Designing a nanobody against the core-binding domain of XerC

The target is the core-binding domain of the tyrosine recombinase XerC from Escherichia coli O6:H1. The site lies almost entirely on helices, where hydrophobic side chains sit among charged and polar ones.

Target sequence: TDLHTDVERYLRYLSVERQLSPITLLNYQRQLEAIINFASENGLQSWQQCDVTMVRNFAVRSRRKGLGAASLALRLSALRSFFDWLV

Starting nanobody: QVQLVETGGGLVQPGGSLRLSCTASGFTIGEAIMNWVRQAPGKGLEWLSLIMFEDGIKSYADSVKGRFTISRDNAKNTLYLQMNSLQPDDTAVYFCARGLGGPSGGSPGYFLHWGQGTQVTVSS

The two are predicted to dock like this:
Amino acid sequence: TDLHTDVERYLRYLSVERQLSPITLLNYQRQLEAIINFASENGLQSWQQCDVTMVRNFAVRSRRKGLGAASLALRLSALRSFFDWLV
Amino acid sequence: QVQLVETGGGLVQPGGSLRLSCTASGFTIGEAIMNWVRQAPGKGLEWLSLIMFEDGIKSYADSVKGRFTISRDNAKNTLYLQMNSLQPDDTAVYFCARGLGGPSGGSPGYFLHWGQGTQVTVSS
Repeated sequence: TDLHTDVERYLRYLSVERQLSPITLLNYQRQLEAIINFASENGLQSWQQCDVTMVRNFAVRSRRKGLGAASLALRLSALRSFFDWLV
Repeated sequence: QVQLVETGGGLVQPGGSLRLSCTASGFTIGEAIMNWVRQAPGKGLEWLSLIMFEDGIKSYADSVKGRFTISRDNAKNTLYLQMNSLQPDDTAVYFCARGLGGPSGGSPGYFLHWGQGTQVTVSS
């Protein structure tokens, strides 16, 4: 399963089964978009290849691009929820 | 094999309307996030709108909100963009694309699949 398809399935799960509000769902999409771009730039073929080092590098890059600490914490929380769902 | 084919572009006068179609094969659009994106001459990509999943959750860029309407026909596996009150600044190649779009008007997100586009020209 490619990176994009897994995220689509997760967002569909949140929409259909967890029935999150449209605003919340769109916010999750925005957060997960950033990690897809990072993963693709680093040549990932599957999320199973994403390790602690890569997540740390993603966090460092996000801060360098101007993301505030509170916003980064929310983004990483969304990623944790996504990764927990994949398991 | 995934394919997206846009149709419905053409020449239209300012203030006019046009409806674009995008027929998908190789996947079910009702289970995906589908987007419209455009590229004006000499410019980068501009995300316009998305529709996602069975509930049909929609989002629009501020530049087109109120003038453009995204919709789909799941039986025909076809995505639509109704464009009203067209102006010369709307002149661009329009693409349909599957993937995560930019709902707050930022840069287009990463797109998994997209078509070759259809030209829309708004000219007096």

Residues are numbered sequentially along each chain, not by an antibody scheme, and CDR1, CDR2 and CDR3 are the nanobody's binding loops. All structures and binding outcomes here are computed rather than measured. Each mutant is compared with the current lead, initially the starting nanobody.

Q: In CDR3, Tyr110 rests against the target's His4, Ile36 and Asn37, with a backbone hydrogen bond to His4. Would the binder bind better or worse after Y110S?

A: Better, by prediction, and this mutant becomes the current lead. Ser110 keeps the backbone bond and trades the packing for a hydrogen bond to Asn37, while binder Gly102 gains a backbone bond to target Glu33. The loop may settle more comfortably without the ring.

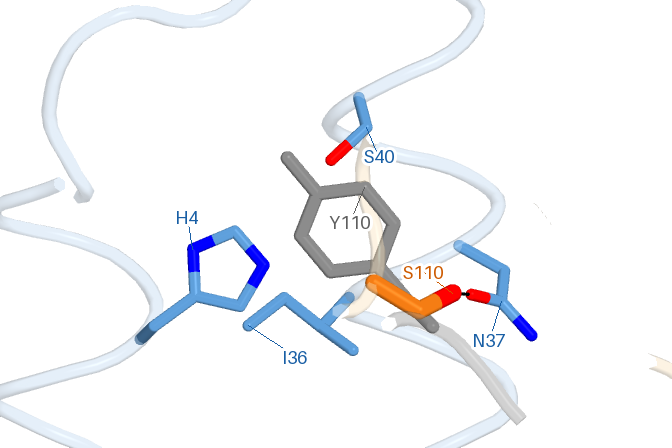
Y110S is shown with the old side chain in gray, the new one in orange, and target His4, Ile36, Asn37 and Ser40 in blue. Dashes in these pictures mark polar contacts in a single prediction; the text follows the consensus of the predictions, so the two can differ.

Q: Met52 in CDR2 lies against target Leu25, Leu26 and Gln29. Hypothetically, would M52N make binding worse or better?

A: Far worse, the prediction says, so methionine stays. The mutant cannot be placed reliably on the target. A short, polar amide is probably a poor replacement for a flexible hydrophobic chain beside two leucines.

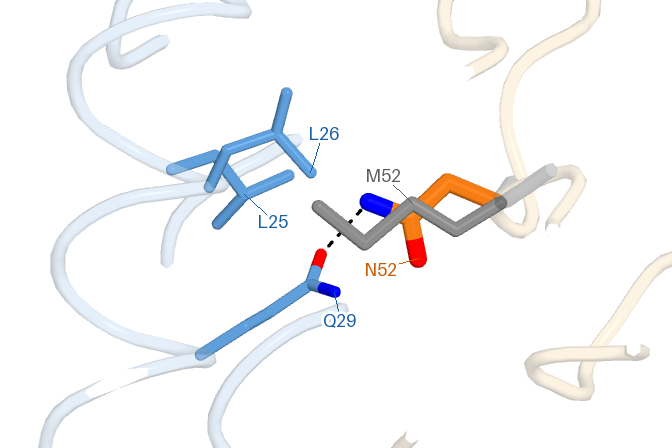
M52N is shown with target Leu25, Leu26 and Gln29.

Q: In CDR3, Leu100 nestles among target Val7, Leu11, Leu32, Glu33 and Ile36, while Ser110 bonds to His4 and Asn37. How does L100M/S110Y affect recognition?

A: Predicted recognition suffers, and neither mutation is kept. Met100 retains leucine's partners and adds target Gln29. Tyr110 replaces the Asn37 bond with packing against target Asn37, Ser40 and Glu41, and binder Leu112 loses His4. Undoing the earlier gain at 110 may contribute, but the two effects cannot be separated.

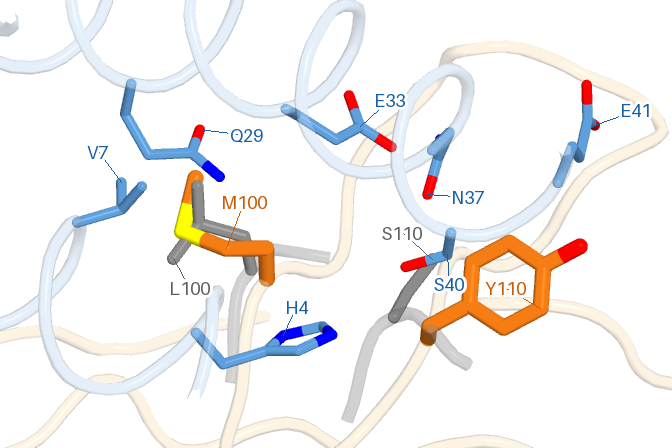
L100M/S110Y is shown with target residues including His4, Val7, Gln29, Glu33 and Asn37.

Q: Phe111 in CDR3 only grazes target His4. Would the binder bind better or worse after F111H?

A: Neither, it is expected to be similar, and the current lead stands. His111 also just brushes His4. Elsewhere, binder Ser59 gains target Leu26, while binder Met52 and Gly102 lose their contacts with Gln29 and Glu33. A smaller, more polar ring seems tolerable here.

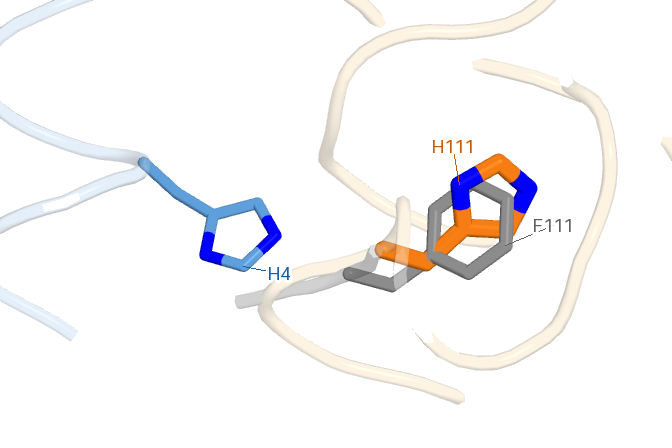
F111H is shown beside target His4.

Q: Ser104 in CDR3 has only slight contact with target Glu33 and Asn37. Would S104Y make binding worse or better?

A: Neither, as modelled, so it is not adopted. Tyr104 leans on target Arg30 and Glu33 and makes a backbone hydrogen bond to Asn37, and binder Gly105 gains one to Glu33. These added contacts bring no evident benefit, perhaps because covering charged groups has its own cost.

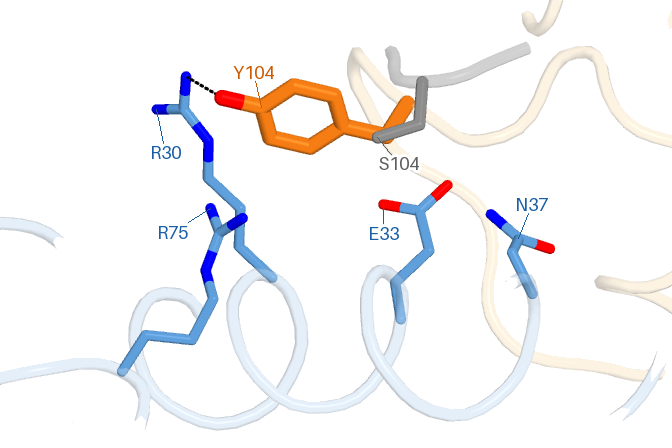
S104Y is shown with target Arg30, Glu33, Asn37 and Arg75.

Q: Phe53 in CDR2 presses against target Glu8, Leu11, Arg12, Ser15 and Leu25. What does F53I do to recognition?

A: Predicted recognition suffers badly, and phenylalanine stays. No dependable bound arrangement emerges. Isoleucine is hydrophobic too, but its shorter, branched shape probably cannot cover the surface that the flat ring spans.

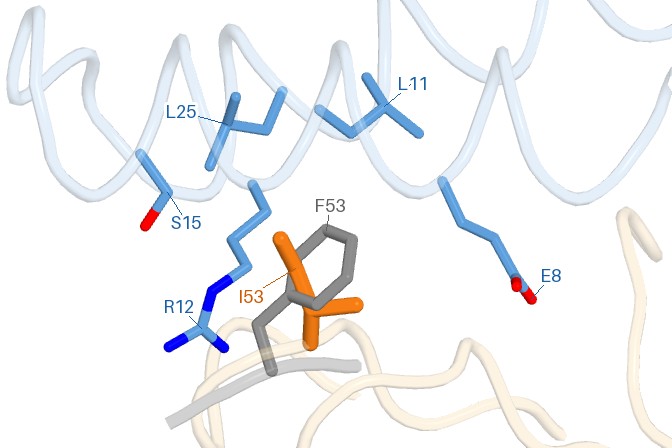
F53I is shown among target Glu8, Leu11, Arg12, Ser15 and Leu25.

Q: The binder's Ser110 has a backbone hydrogen bond to target His4 and another hydrogen bond to Asn37. Would binding be better or worse after S110R?

A: Neither, it is predicted to be similar, and serine remains. Arg110 keeps only the backbone bond. Since a long side chain without the Asn37 bond does as well, neither small size nor that bond alone seems to explain serine's advantage over tyrosine.

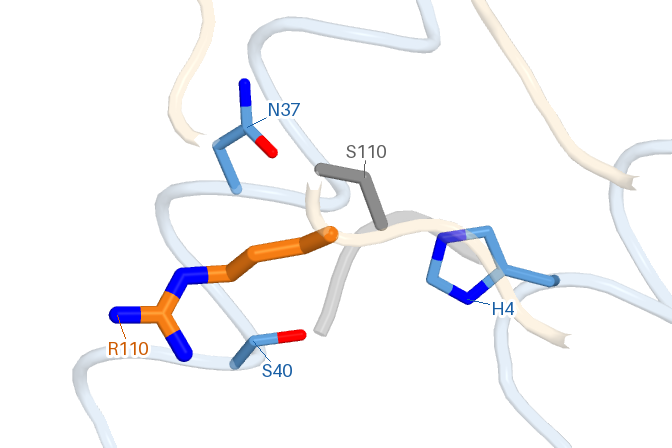
S110R is shown with target His4, Asn37 and Ser40.

Q: The binder's Phe111 still sits at the fringe of target His4. Hypothetically, would F111Y make binding worse or better?

A: Better, as computed, and the mutation joins the current lead. Tyr111 hardly reaches His4 either, but the backbone bond to target Glu33 passes from binder Gly102 to Gly105. Direct contacts do not explain the gain; the added hydroxyl may influence how CDR3 sits.

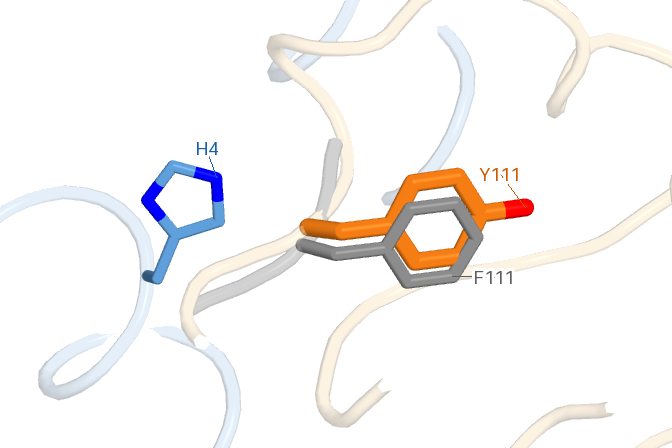
F111Y is shown beside target His4.

Q: Gly102 in CDR3 now makes no lasting contact with the target. What is the effect of G102N on recognition?

A: Modelled recognition looks essentially the same, so glycine stays. Asn102 touches and hydrogen-bonds to target Glu33, but binder Ser104 and Gly105 lose their bonds to it, and binder Gly109 loses one to target Ser40. The gains and losses plausibly cancel.

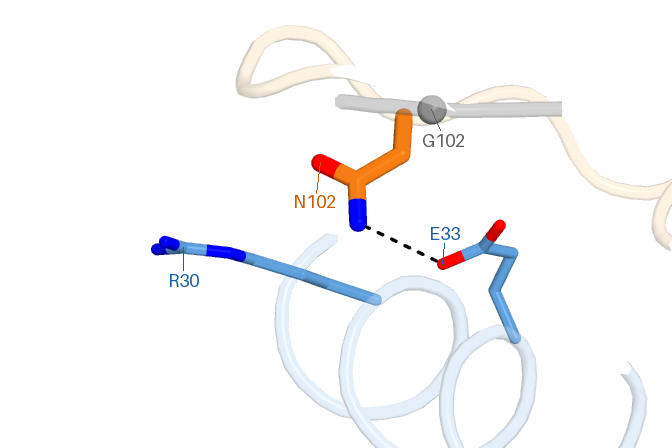
G102N is shown with target Arg30 and Glu33.

Q: In the current lead, Phe53 covers target Glu8, Leu11, Arg12 and Leu25. Would the binder bind better or worse after F53R?

A: Far worse, by prediction, and the mutant is dropped. It yields no trustworthy complex. Although arginine could in principle pair with Glu8, it would bring positive charge near Arg12 and two leucines. Together with F53I, this suggests a need for a broad, nonpolar ring.

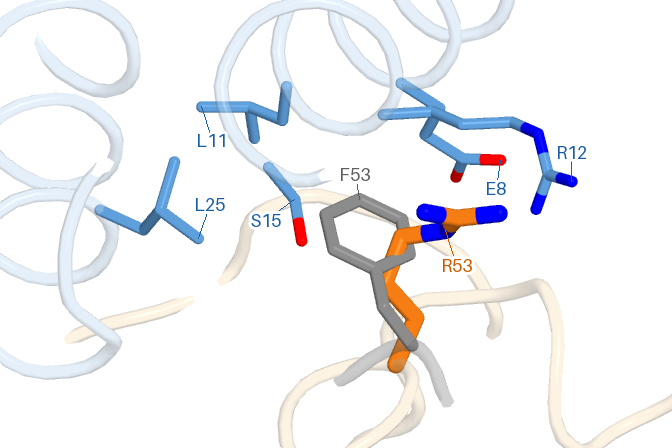
F53R is shown among target Glu8, Leu11, Arg12, Ser15 and Leu25.

Q: The binder's Tyr111 makes only glancing contact with target His4. Would Y111L make binding worse or better?

A: Worse, the prediction says, so tyrosine stays. Leu111 touches His4 just as lightly, but binder Ser104, Gly109 and Ser110 lose hydrogen bonds to target Glu33, Ser40 and Asn37 respectively, while binder Ser107 gains one to Asn37. This fits the idea that tyrosine helps position the rest of the loop.

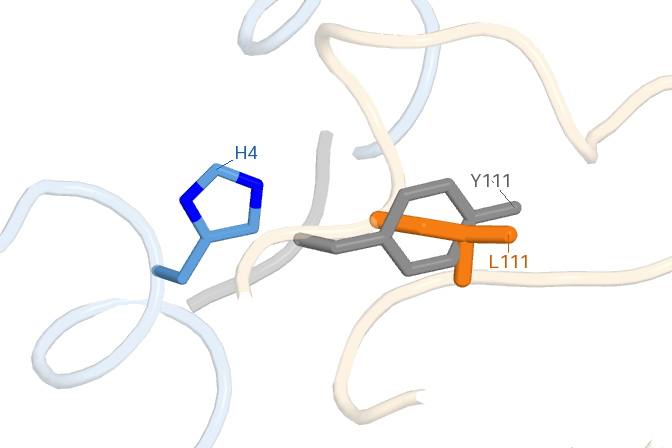
Y111L is shown beside target His4.

Q: The binder's Ser104 now hydrogen-bonds to target Glu33. How does S104L affect recognition?

A: Computed recognition is about the same, and the current lead is unchanged. Leu104 gives up the bond and merely skims target Glu33, Ala34 and Asn37. With tyrosine and leucine each matching serine, this position appears permissive.

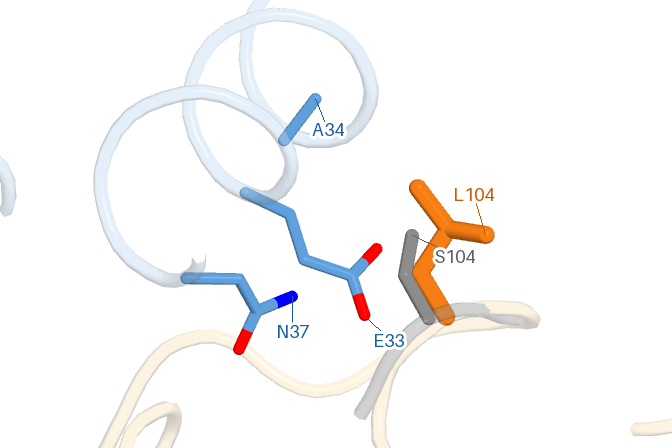
S104L is shown with target Glu33, Ala34 and Asn37.

Q: Gly109 in CDR3 makes backbone hydrogen bonds to target His4 and Ser40. Would the binder bind better or worse after G109S?

A: Better, as modelled, and the mutation is carried forward. Ser109 keeps the His4 bond, loses the Ser40 bond and gains one to target Asn37. A hydroxyl suits that amide, and replacing glycine may also make the loop less floppy.

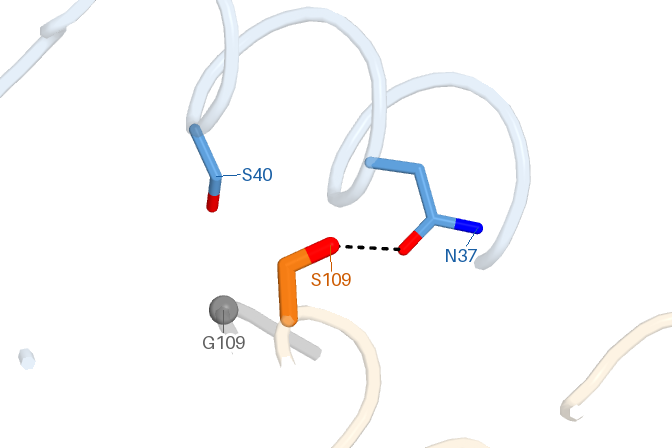
G109S is shown with target Asn37 and Ser40.

Q: Ile57 in CDR2 rests on target Pro22 and Leu26. Hypothetically, would I57V make binding worse or better?

A: Neither, by prediction, and isoleucine is retained. Val57 reaches both of the same partners, so isoleucine's extra carbon seems dispensable.

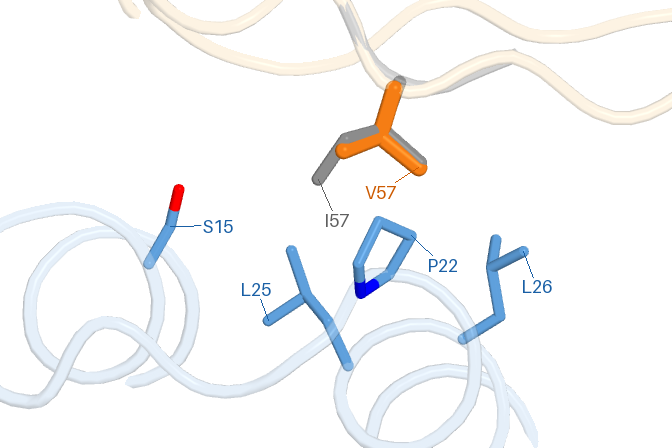
I57V is shown with target Ser15, Pro22, Leu25 and Leu26.

Q: The binder's Ile33, in CDR1, makes a backbone hydrogen bond to target Glu8. What does I33K do to recognition?

A: Predicted recognition suffers greatly, and the mutation is discarded. No convincing bound structure is found. Lysine near glutamate might look attractive, but Glu8 already pairs with binder Arg98. A long, charged side chain may disturb that pairing or the packing that positions CDR1.

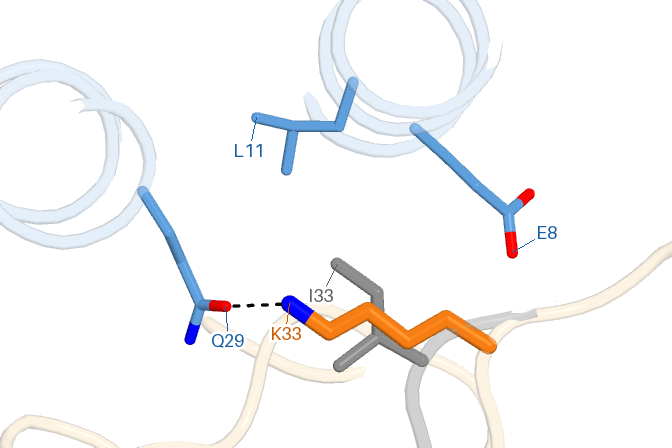
I33K is shown with target Glu8, Leu11 and Gln29.

Q: In CDR3, Gly105 now only brushes target Glu33, and Ser107 only brushes Asn37. Would the binder bind better or worse after G105S/S107N?

A: Better, as computed, and both mutations enter the current lead. Ser105 hydrogen-bonds to Glu33, while Asn107 and binder Ser109 settle against Asn37. Binder Leu50 replaces Ile57 against target Leu26, and binder Met52 and Ser104 lose their contacts with Gln29 and Glu33. The loop may fit this polar patch more closely, though neither mutation can be credited alone.

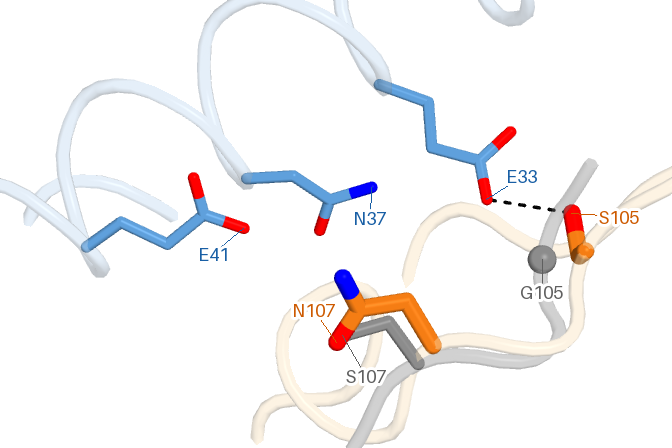
G105S/S107N is shown with target Glu33, Asn37 and Glu41.

Q: The binder's Ile57 now rests only on target Pro22. In this setting, would I57V make binding worse or better?

A: Neither better nor worse is the prediction, so isoleucine stays. Val57 touches both Pro22 and Leu26, binder Phe53 loses target Leu25, and binder Ser109 switches from packing to hydrogen bonding with Asn37. Either branched hydrophobic residue again seems adequate.

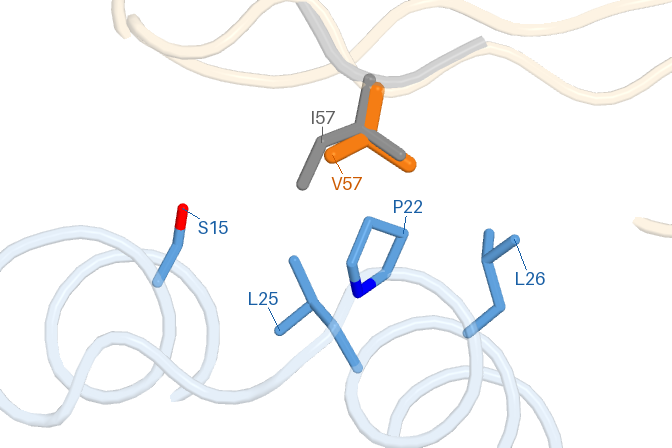
I57V is shown near target Ser15, Pro22, Leu25 and Leu26.

The best design overall carries G105S/S107N/G109S/Y110S/F111Y, all in CDR3. It is predicted to bind far better than the starting nanobody, and its interface is modelled with confidence.

Final sequence: QVQLVETGGGLVQPGGSLRLSCTASGFTIGEAIMNWVRQAPGKGLEWLSLIMFEDGIKSYADSVKGRFTISRDNAKNTLYLQMNSLQPDDTAVYFCARGLGGPSSGNPSSYLHWGQGTQVTVSS

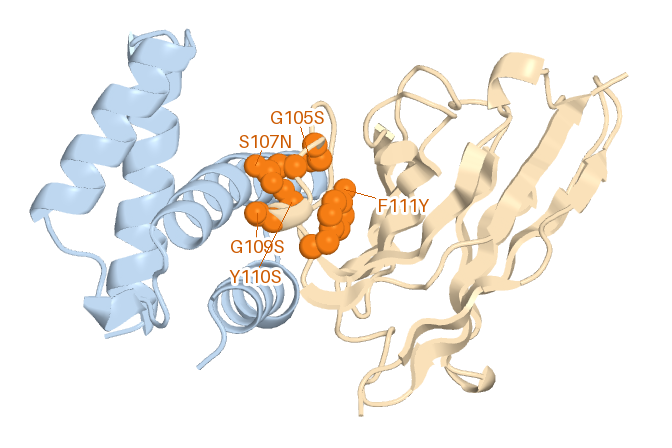
The whole final complex is shown with the target in pale blue, the binder in pale orange, and side chains that differ from the start as orange spheres.

Against this target, the predictions favor a hydrophobic centre: an aromatic ring at binder position 53 against target Leu11, Arg12 and Leu25, methionine at 52 beside Leu25, and leucine at 100 among target Val7, Leu11, Leu32 and Ile36. Binder Ile33 lies against target Glu8. Salt bridges join binder Glu31 and Glu54 to target Arg12, and binder Arg98 to Glu8, although no mutant tests them.

Along the polar patch around target Glu33 and Asn37, the predictions favor small, neutral hydrogen-bonding side chains in CDR3: serine at 109 and 110, and Ser105 together with Asn107. Arginine is also tolerated at 110. Tyrosine is preferred at 111, apparently for an indirect role, while the mutations tried at 57, 102 and 104 make little difference.

The changes to avoid most, by prediction, are asparagine at binder position 52, isoleucine or arginine at 53, and lysine at 33. Tyrosine at 110 and leucine at 111 are also disfavored, and extra contacts alone do not guarantee better predicted binding.